Engineer: The target is the polymerase beta nucleotidyltransferase domain-containing protein from Collinsella.

Target sequence: MLSADELDCIRRVCLDHPYVRELYLFGSRARGTQRASSDYDFYARFDEDLMQTRVNHLKLIDELISALRQRVDLMRGEVWSSRDEGLKSEIERDGALVYDRDAQ

Starting minibinder: MSERERRRRNRRFLLFRLNHLENRKKDLEESTREYKKAKEEVEKNPGEDSSKKELKKLEKVREDLEELYEFLRKKMKKVKKELEEVEE

The predicted pose of the binder on its target:
Amino acid sequence: MLSADELDCIRRVCLDHPYVRELYLFGSRARGTQRASSDYDFYARFDEDLMQTRVNHLKLIDELISALRQRVDLMRGEVWSSRDEGLKSEIERDGALVYDRDAQ
Amino acid sequence: MSERERRRRNRRFLLFRLNHLENRKKDLEESTREYKKAKEEVEKNPGEDSSKKELKKLEKVREDLEELYEFLRKKMKKVKKELEEVEE
């Protein structure tokens, strides 16, 4: 579970990246089983009209790493179309919405 | 936490961040090799309509690669400077 400070950091980064529609946290930090050194595992839904590029993806990851001062894994695209059943189940079970562009 | 422990933790984070950026640079070098290969292949059949379309796509790829190199160069320079400040 994320602190108010962590959520504010995430919000500030995502506001600078208008192609991010929704950001979900999953993995140990979503379950509350994390260690201090645990990665942040995110899944993002992107606005297809704002053309997502490798440059945008790299910038988003680097800015999240800088703000959270920890390793960040960011999944792109639609996880629900993934062939990785284990990952899909984990996100469905544990995923927590941490940023919603439309709620800003 | 002592000042010494705080400096040590900060150095470890900066080394992690530098390693992360170095790995992205290696990925970018591979992408650059793939771009050059794709461009050579398109240039073997100049004048075809499909070749002209592919050249436009490759120009966009080239622009993206240049932006990525500049981004990585700036960030790596900043992290290296921060590491120097932490060490002495």
């Amino acid at each position: 579970m994320l602190s108010a400070d962590e959520l504010d950091c995430i919000r500030r980064v995502c506001l600078d990246h208008p192609y991010v529609r929704e950001l979900y946290l999953f993995g140990s930090r979503a379950r509350g089983t994390q260690r201090a050194s645990s990665d942040y595992d995110f899944y993002a839904r992107f606005d297809e009209d704002l053309m997502q590029t490798r440059v945008n993806h790299l910038k988003l990851i680097d800015e999240l790493i800088s703000a959270l001062r920890q390793r960040v894994d960011l999944m792109r695209g639609e996880v629900w179309s993934s062939r990785d059943e284990g990952l899909k189940s984990e996100i469905e079970r544990d995923g927590a919405l941490v940023y919603d562009r439309d709620a800003q | 936490m002592s000042e010494r422990e705080r400096r040590r933790r900060n150095r470890r984070f900066l080394l992690f961040r530098l390693n992360h950026l170095e790995n992205r640079k290696k990925d970018l070098e591979e992408s650059t090799r793939e771009y050059k290969k794709a461009k050579e292949e398109v240039e073997k059949n100049p004048g075809e309509d499909s070749s002209k379309k592919e050249l436009k796509k490759l120009e966009k790829v080239r622009e993206d690669l240049e932006e990525l190199y500049e981004f990585l160069r700036k960030k790596m320079k900043k992290v290296k400077k921060e590491l120097e400040e932490v060490e002495e």

Every structure and binding outcome here is a computed prediction, not a measurement.

The first trial swaps binder Phe13 to Leu in helix 1 and Leu68 to His in helix 2. What happens?

Analyst: Computed binding goes down sharply. In the starting design, Phe13 rests against target Ile65 and Arg69, while Leu68 meets target Arg54, Val55 and Leu58. The variant has no reliable placement. Poorer nonpolar packing at either patch could be responsible, and the starting design remains the incumbent.

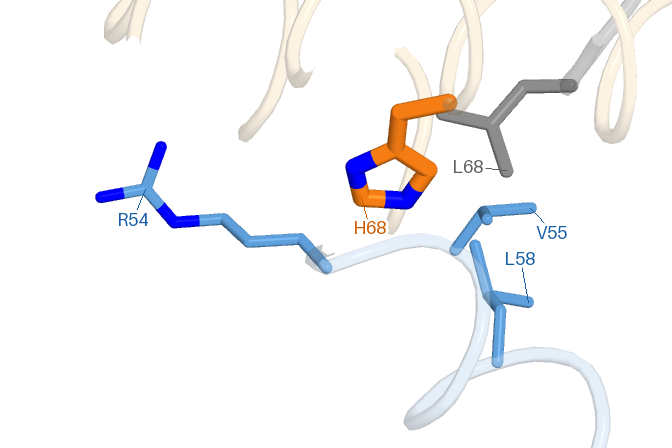
Binder Leu68 to His, with the old side chain in gray, the new in orange, and target Arg54, Val55 and Leu58 in blue. Throughout, dashed lines are the polar contacts of just the one model drawn; the text follows the consensus of the predictions, so the two can differ.

Engineer: What about Arg24 to Leu in helix 1 with Glu67 to Phe in helix 2?

Analyst: The pair underperforms badly in silico. In the incumbent, Arg24 lies against target Leu58, and Glu67 touches target Val55 and forms a salt bridge with Lys59. No dependable pose emerges afterward, so I can only infer that these charged side chains offer something the hydrophobic pair lacks.

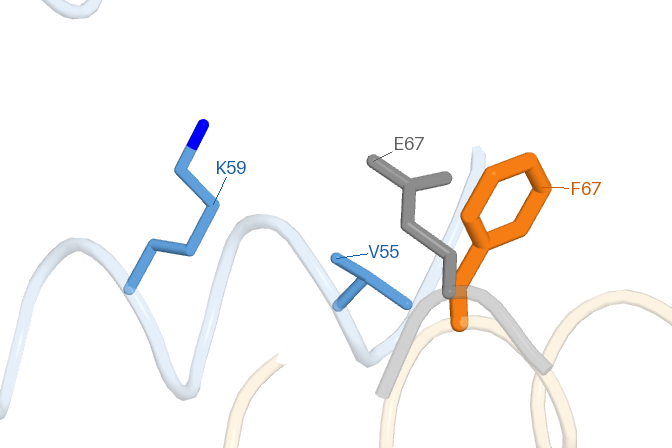
Binder Glu67 to Phe beside target Val55 and Lys59.

Engineer: And Phe13 to Tyr with Phe16 to Glu, both in helix 1?

Analyst: Predicted binding is essentially unchanged, so the incumbent stays. Tyr13 preserves the packing against target Ile65 and Arg69, suggesting that either ring serves. Glu16 only grazes target Arg71, where Phe16 sits snugly. Binder Arg17 gains a hydrogen bond to the backbone of target Asp62, while binder His20 leaves target Ile65.

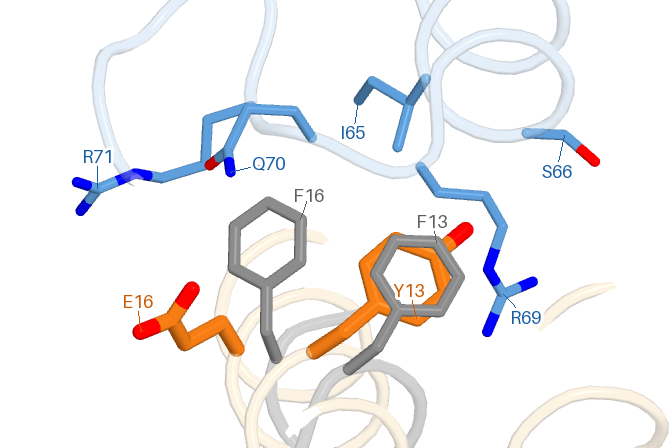
Binder Phe13 to Tyr and Phe16 to Glu near target Ile65, Arg69 and Arg71.

Engineer: How do Asn10 to Ser and Ser31 to Thr fare, on that same helix?

Analyst: The modelled interaction gets weaker. Asn10 hydrogen-bonds to target Arg69 and Ser31 to target Arg54, but the variant cannot be placed with confidence. Serine may lack the reach, or threonine's extra methyl may interfere. Neither swap is kept.

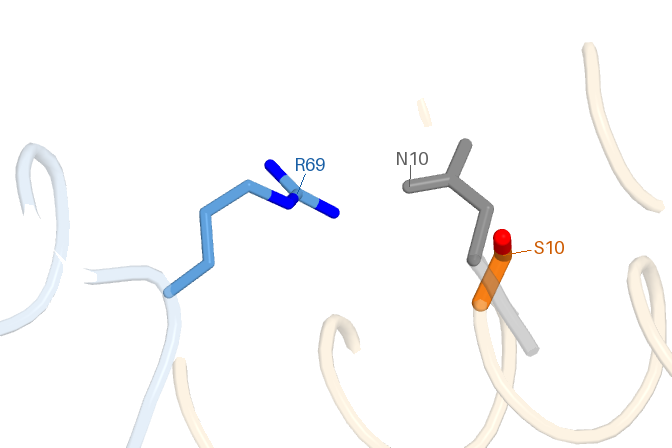
Binder Asn10 to Ser next to target Arg69.

Engineer: Suppose helix 1 takes His20 to Asn and Leu21 to Val.

Analyst: Computed binding holds about level, and the incumbent stands. His20 packs against target Ile65, which Asn20 hardly reaches, and Val21 loses leucine's faint contact with target Asp62. Binder Glu67 also loses its bridge to target Lys59. These contacts appear dispensable in this design.

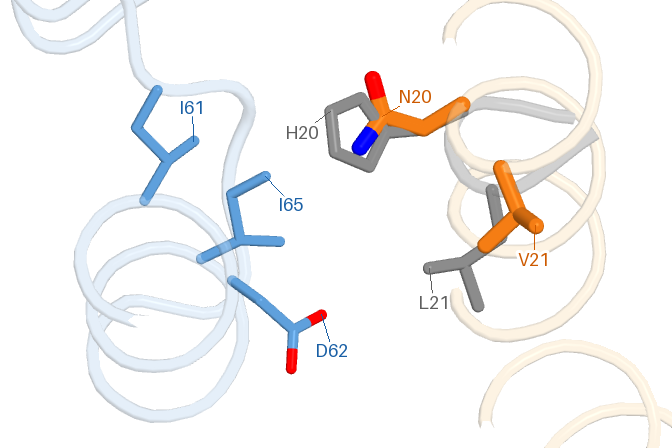
Binder His20 to Asn and Leu21 to Val with target Ile61, Asp62 and Ile65.

Engineer: What comes of Asn10 to Tyr, plus Asp64 to Thr in helix 2?

Analyst: Predicted binding is reduced. Before the swaps, Asn10 hydrogen-bonds to target Arg69 and Asp64 just brushes target Val55; afterward the pose is uncertain. Both trials replacing Asn10 lose ground, hinting that its amide matters, though neither changes it alone.

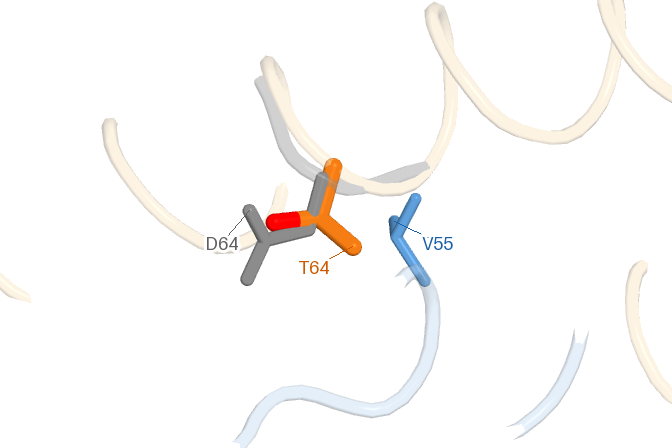
Binder Asp64 to Thr near target Val55, with the variant laid onto the earlier design's pose.

Engineer: And Phe13 to Glu by itself?

Analyst: The modelled interface deteriorates severely, leaving no trustworthy pose. Glutamate might seem a natural partner for target Arg69, but the swap removes a ring that covers both that arginine and target Ile65. This patch probably needs a broad nonpolar surface more than an opposite charge.

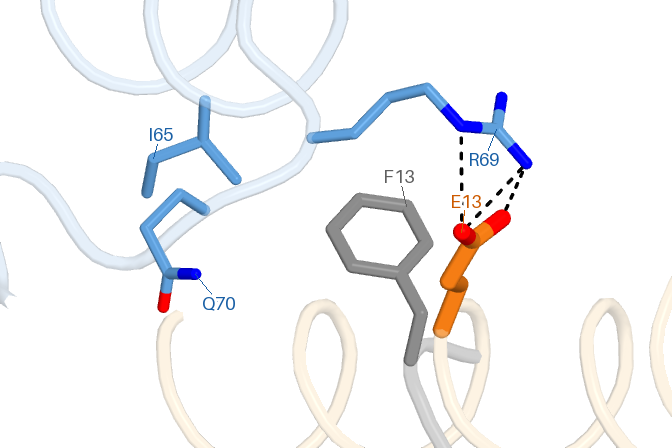
Binder Phe13 to Glu among target Ile65, Arg69 and Gln70.

Engineer: In helix 2, what do Asp64 to Glu and Leu68 to Tyr do?

Analyst: They outperform the incumbent in silico, and both carry forward. The longer Glu64 reaches target Thr53, where aspartate only skims Val55. Tyr68 keeps leucine's contacts with target Val55 and Leu58, though not Arg54, and binder Glu67 settles against target Lys59. Binder Phe71 and Leu72 leave target Leu58, and binder Lys75 loses its bridge to target Asp62. Added reach and a larger ring may outweigh those losses, but their contributions can't be separated.

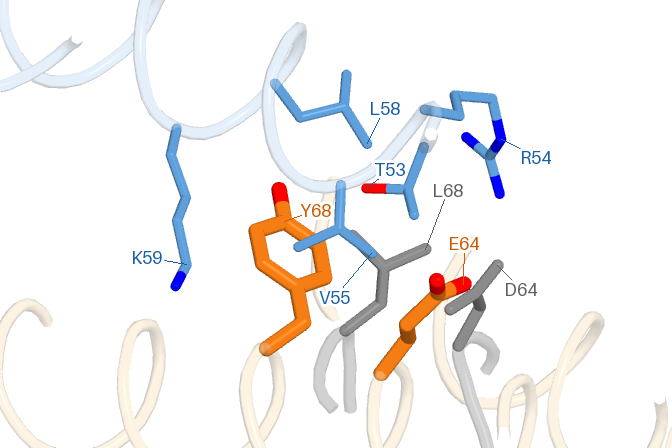
Binder Leu68 to Tyr and Asp64 to Glu facing target Thr53, Val55 and Leu58.

Engineer: From there, how about Phe16 to Trp and Ser31 to Phe?

Analyst: Computed binding goes up, making this the incumbent. Trp16 covers target Ile65 and Arg71, as Phe16 does, with a larger ring. Ser31 has no stable contact by this stage, whereas Phe31 lies against target Arg54 and Leu58. Binder Phe13 also reaches target Gln70, binder Arg17 meets target Ile65, and binder Lys75 hydrogen-bonds to target Ser66, although Glu67's packing against target Lys59 goes. More buried surface plausibly explains the pair's gain.

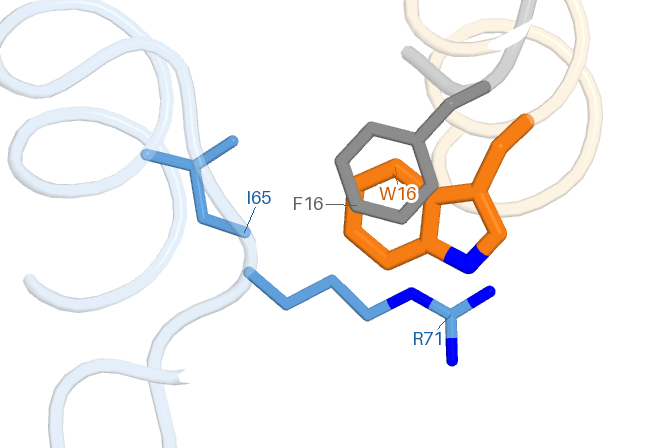
Binder Phe16 to Trp beside target Ile65 and Arg71.

Engineer: What if helix 2 takes Phe71 to Ala and Leu72 to Ala?

Analyst: That variant underperforms in silico. Phe71 spans target Lys59, Asp62 and Glu63, and Leu72 grazes Asp62, but neither alanine holds a contact. Binder Lys75 loses its hydrogen bond to target Ser66, while binder Leu65 picks up target Val55. Losing the ring is a likely cost, though both side chains shrink together.

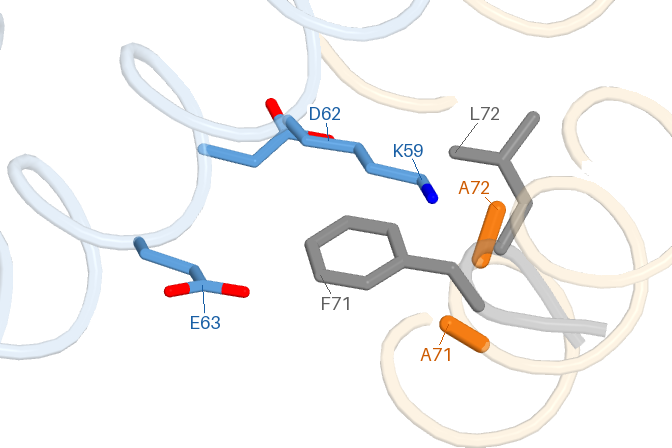
Binder Phe71 to Ala and Leu72 to Ala opposite target Lys59, Asp62 and Glu63.

Engineer: And Leu21 to Ile with Leu72 to Asn?

Analyst: Computed binding goes down. Both leucines lightly touch target Asp62, and neither replacement does so consistently. Binder Arg24 even gains a salt bridge to that aspartate, so the contacts don't explain the decline. Both new residues favor helices less than leucine, which might unsettle the binder.

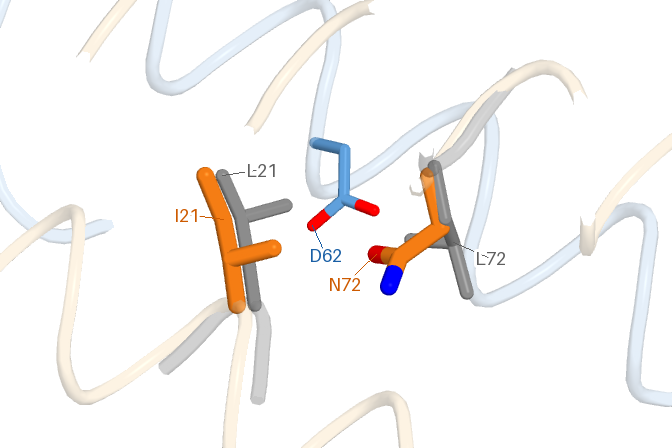
Binder Leu21 to Ile and Leu72 to Asn around target Asp62.

Engineer: How does helix 1 respond to Arg17 to His and Leu28 to Asn?

Analyst: The modelled interaction gets stronger, and both swaps join the incumbent. Arg17 has a salt bridge and a backbone hydrogen bond to target Asp62, hydrogen-bonds to target Ser66 and touches Ile65. His17 simply nestles against target Ile65 and Ser66, while binder Arg24 leaves target Leu58 and takes over the Asp62 bridge. Position 28 has no lasting contact either way. The rearrangement may help, but that same bridge appears in the preceding, weaker variant, so it is no full explanation.

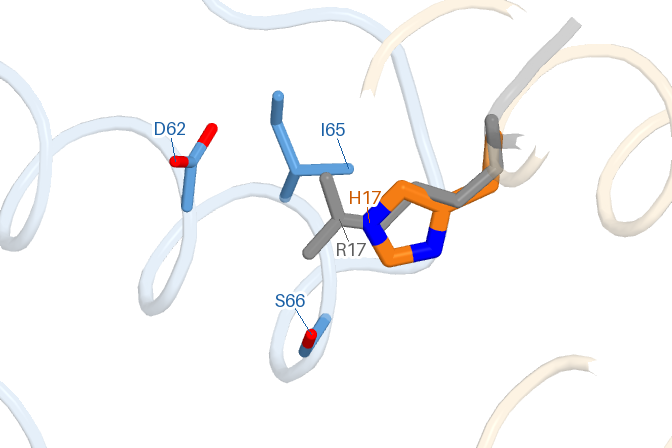
Binder Arg17 to His with target Asp62, Ile65 and Ser66.

Engineer: What follows from Glu67 to Gln and Tyr68 to Arg?

Analyst: Predicted binding stays about the same, and neither is adopted. Gln67 trades the bridge to target Lys59 for contact with Val55. Arg68 still lies along target Val55 and Leu58, without tyrosine's Lys59 contact or Asp62 hydrogen bond. Target Asp62 also loses its bonds to binder His20 and Arg24 but gains one from His17, and binder Arg24 and Phe71 return to target Leu58. Arginine's long carbon stem may partly substitute for the ring.

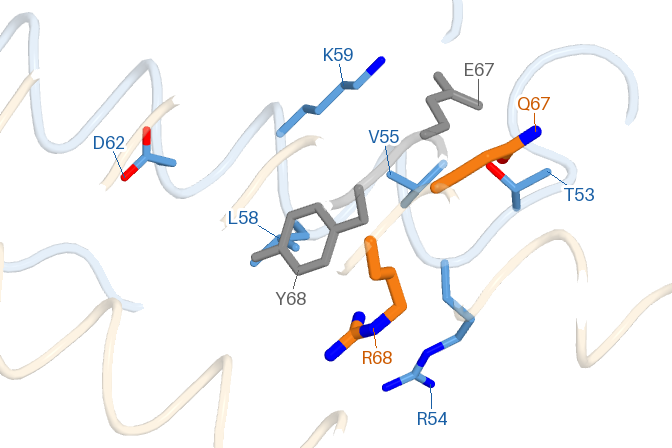
Binder Tyr68 to Arg and Glu67 to Gln across from target Val55, Leu58, Lys59 and Asp62.

Engineer: And Glu64 to Leu with Glu67 to Lys?

Analyst: Predicted binding is greatly reduced. Leu64 retains the contact with target Thr53, but Lys67 loses the bridge to target Lys59 and finds no regular partner. Since neutral glutamine is tolerated at 67, repulsion between the lysines seems a likelier cause than the missing bridge alone. Losing Glu64's polar tip may also contribute.

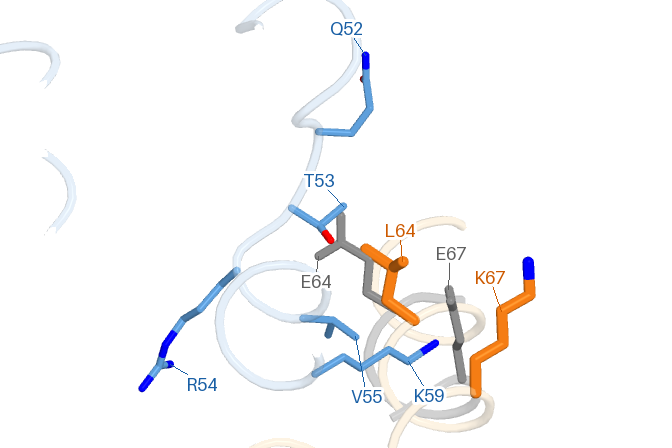
Binder Glu64 to Leu and Glu67 to Lys near target Thr53, Val55 and Lys59.

Engineer: What does Lys75 to Ala do on its own, in helix 2?

Analyst: The modelled interface improves, and this becomes the incumbent. Lys75 bridges to target Glu63 and hydrogen-bonds to Ser66, whereas alanine scarcely meets that serine. However, binder Arg9 now contacts target Ala36 and binder Arg24 lies against target Leu58 and Asp62, although binder Phe71 leaves target Lys59. Exposed polar bonds often yield little because water competes for them, and a small, helix-favoring residue may let the binder seat better.

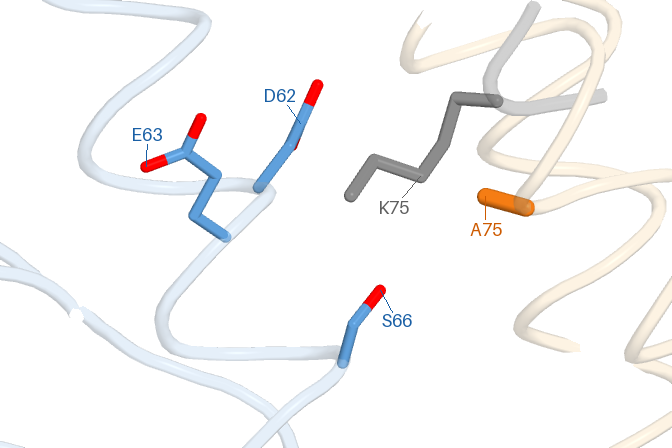
Binder Lys75 to Ala beside target Asp62, Glu63 and Ser66.

Engineer: How about Arg4 to Glu, early in helix 1, with Phe71 to Tyr?

Analyst: The modelled interaction weakens. Neither residue at position 4 engages the target steadily. Tyr71 keeps target Asp62 and Glu63 and adds Lys59, and binder Glu64 gains target Val55. Yet binder Phe31 slips off target Val55 and Leu58, and binder Arg9 off target Ala36. The hydroxyl may shift the binder, or the charge reversal may act indirectly.

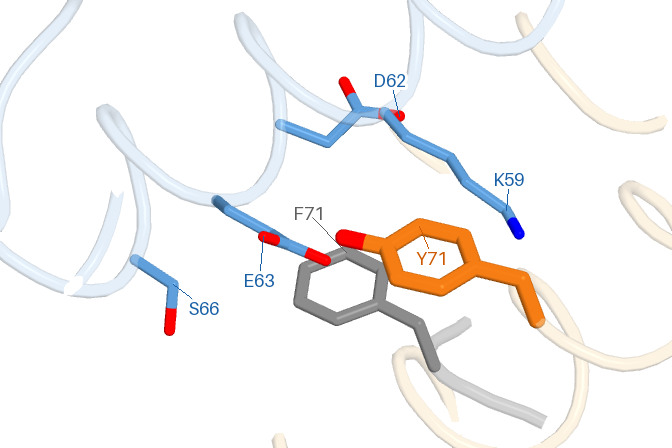
Binder Phe71 to Tyr with target Lys59, Asp62, Glu63 and Ser66.

Engineer: And the binder's Glu63 to Gln and Lys78 to Arg, in helix 2?

Analyst: Computed binding hardly moves, so the incumbent remains. Binder position 63 makes no persistent contact in either form, and Arg78 only brushes target Ser66, where lysine has no regular partner. Both positions appear peripheral.

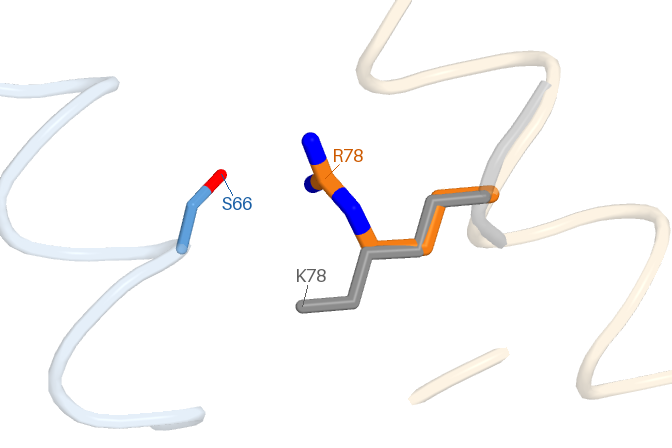
Binder Lys78 to Arg near target Ser66.

Engineer: What about Phe31 to Glu with Phe71 to Leu?

Analyst: This trial underperforms by a wide margin in silico. Glu31 still touches target Arg54 and adds a salt bridge to it, but gives up the ring's contacts with Val55 and Leu58. Leu71 meets target Lys59 instead of Asp62 and Glu63. Binder His17 and Arg24 lose packing against target Ser66 and Asp62 respectively, and binder Glu64 loses a hydrogen bond to target Asn56. The new charge pair apparently cannot repay the loss of both rings.

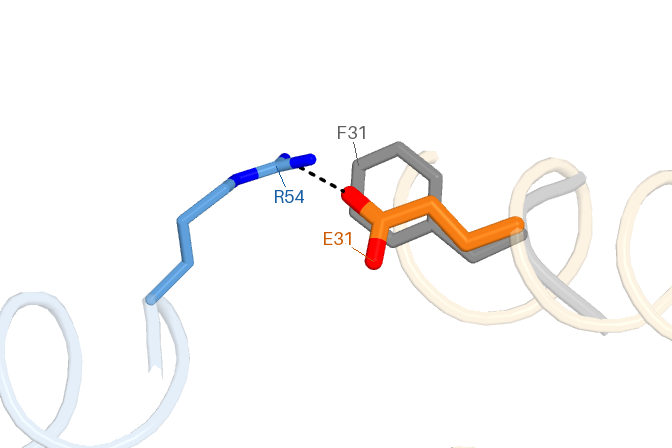
Binder Phe31 to Glu beside target Arg54, with the old binder laid onto the new pose.

Engineer: Which design is best overall?

Analyst: The incumbent carrying Phe16 to Trp, Arg17 to His, Leu28 to Asn, Ser31 to Phe, Asp64 to Glu, Leu68 to Tyr and Lys75 to Ala. It far outperforms the start in silico, with a confidently predicted interface.

Final sequence: MSERERRRRNRRFLLWHLNHLENRKKDNEEFTREYKKAKEEVEKNPGEDSSKKELKKLEKVREELEEYYEFLRKAMKKVKKELEEVEE

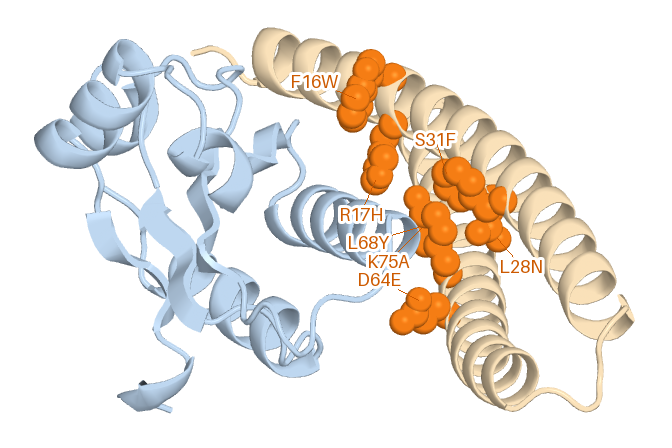
The whole final complex, with the target in pale blue, the binder in pale orange and side chains that differ from the start as orange spheres.

Engineer: So what does this target want from a binder?

Analyst: The predictions favor rings over two nonpolar patches. Around target Ile65 and the stems of Arg69 and Arg71, the binder uses Phe13, Trp16, His17 and His20. The evidence is clearest at 13, where tyrosine also seems acceptable. Around target Val55 and Leu58, it uses Phe31 and Tyr68, with arginine tolerated at 68 in one paired swap. Between the patches, binder Phe71 covers target Asp62 and Glu63.

Polar partners complete the modelled interface: binder Asn10 and Glu82 for target Arg69, binder His20, Arg24 and Tyr68 for target Asp62, binder Glu34 for target Arg54, and binder Glu64 for target Thr53 and Asn56. The predictions prefer glutamate or glutamine at binder position 67, near target Lys59, and alanine over lysine at 75.

They argue against glutamate at binder position 13 and, less certainly because those swaps come in pairs, against glutamate at 31, lysine or phenylalanine at 67, histidine at 68, and replacing Asn10, Phe71 or Leu72. Above all, they favor keeping aromatic packing over trading it for a possible salt bridge.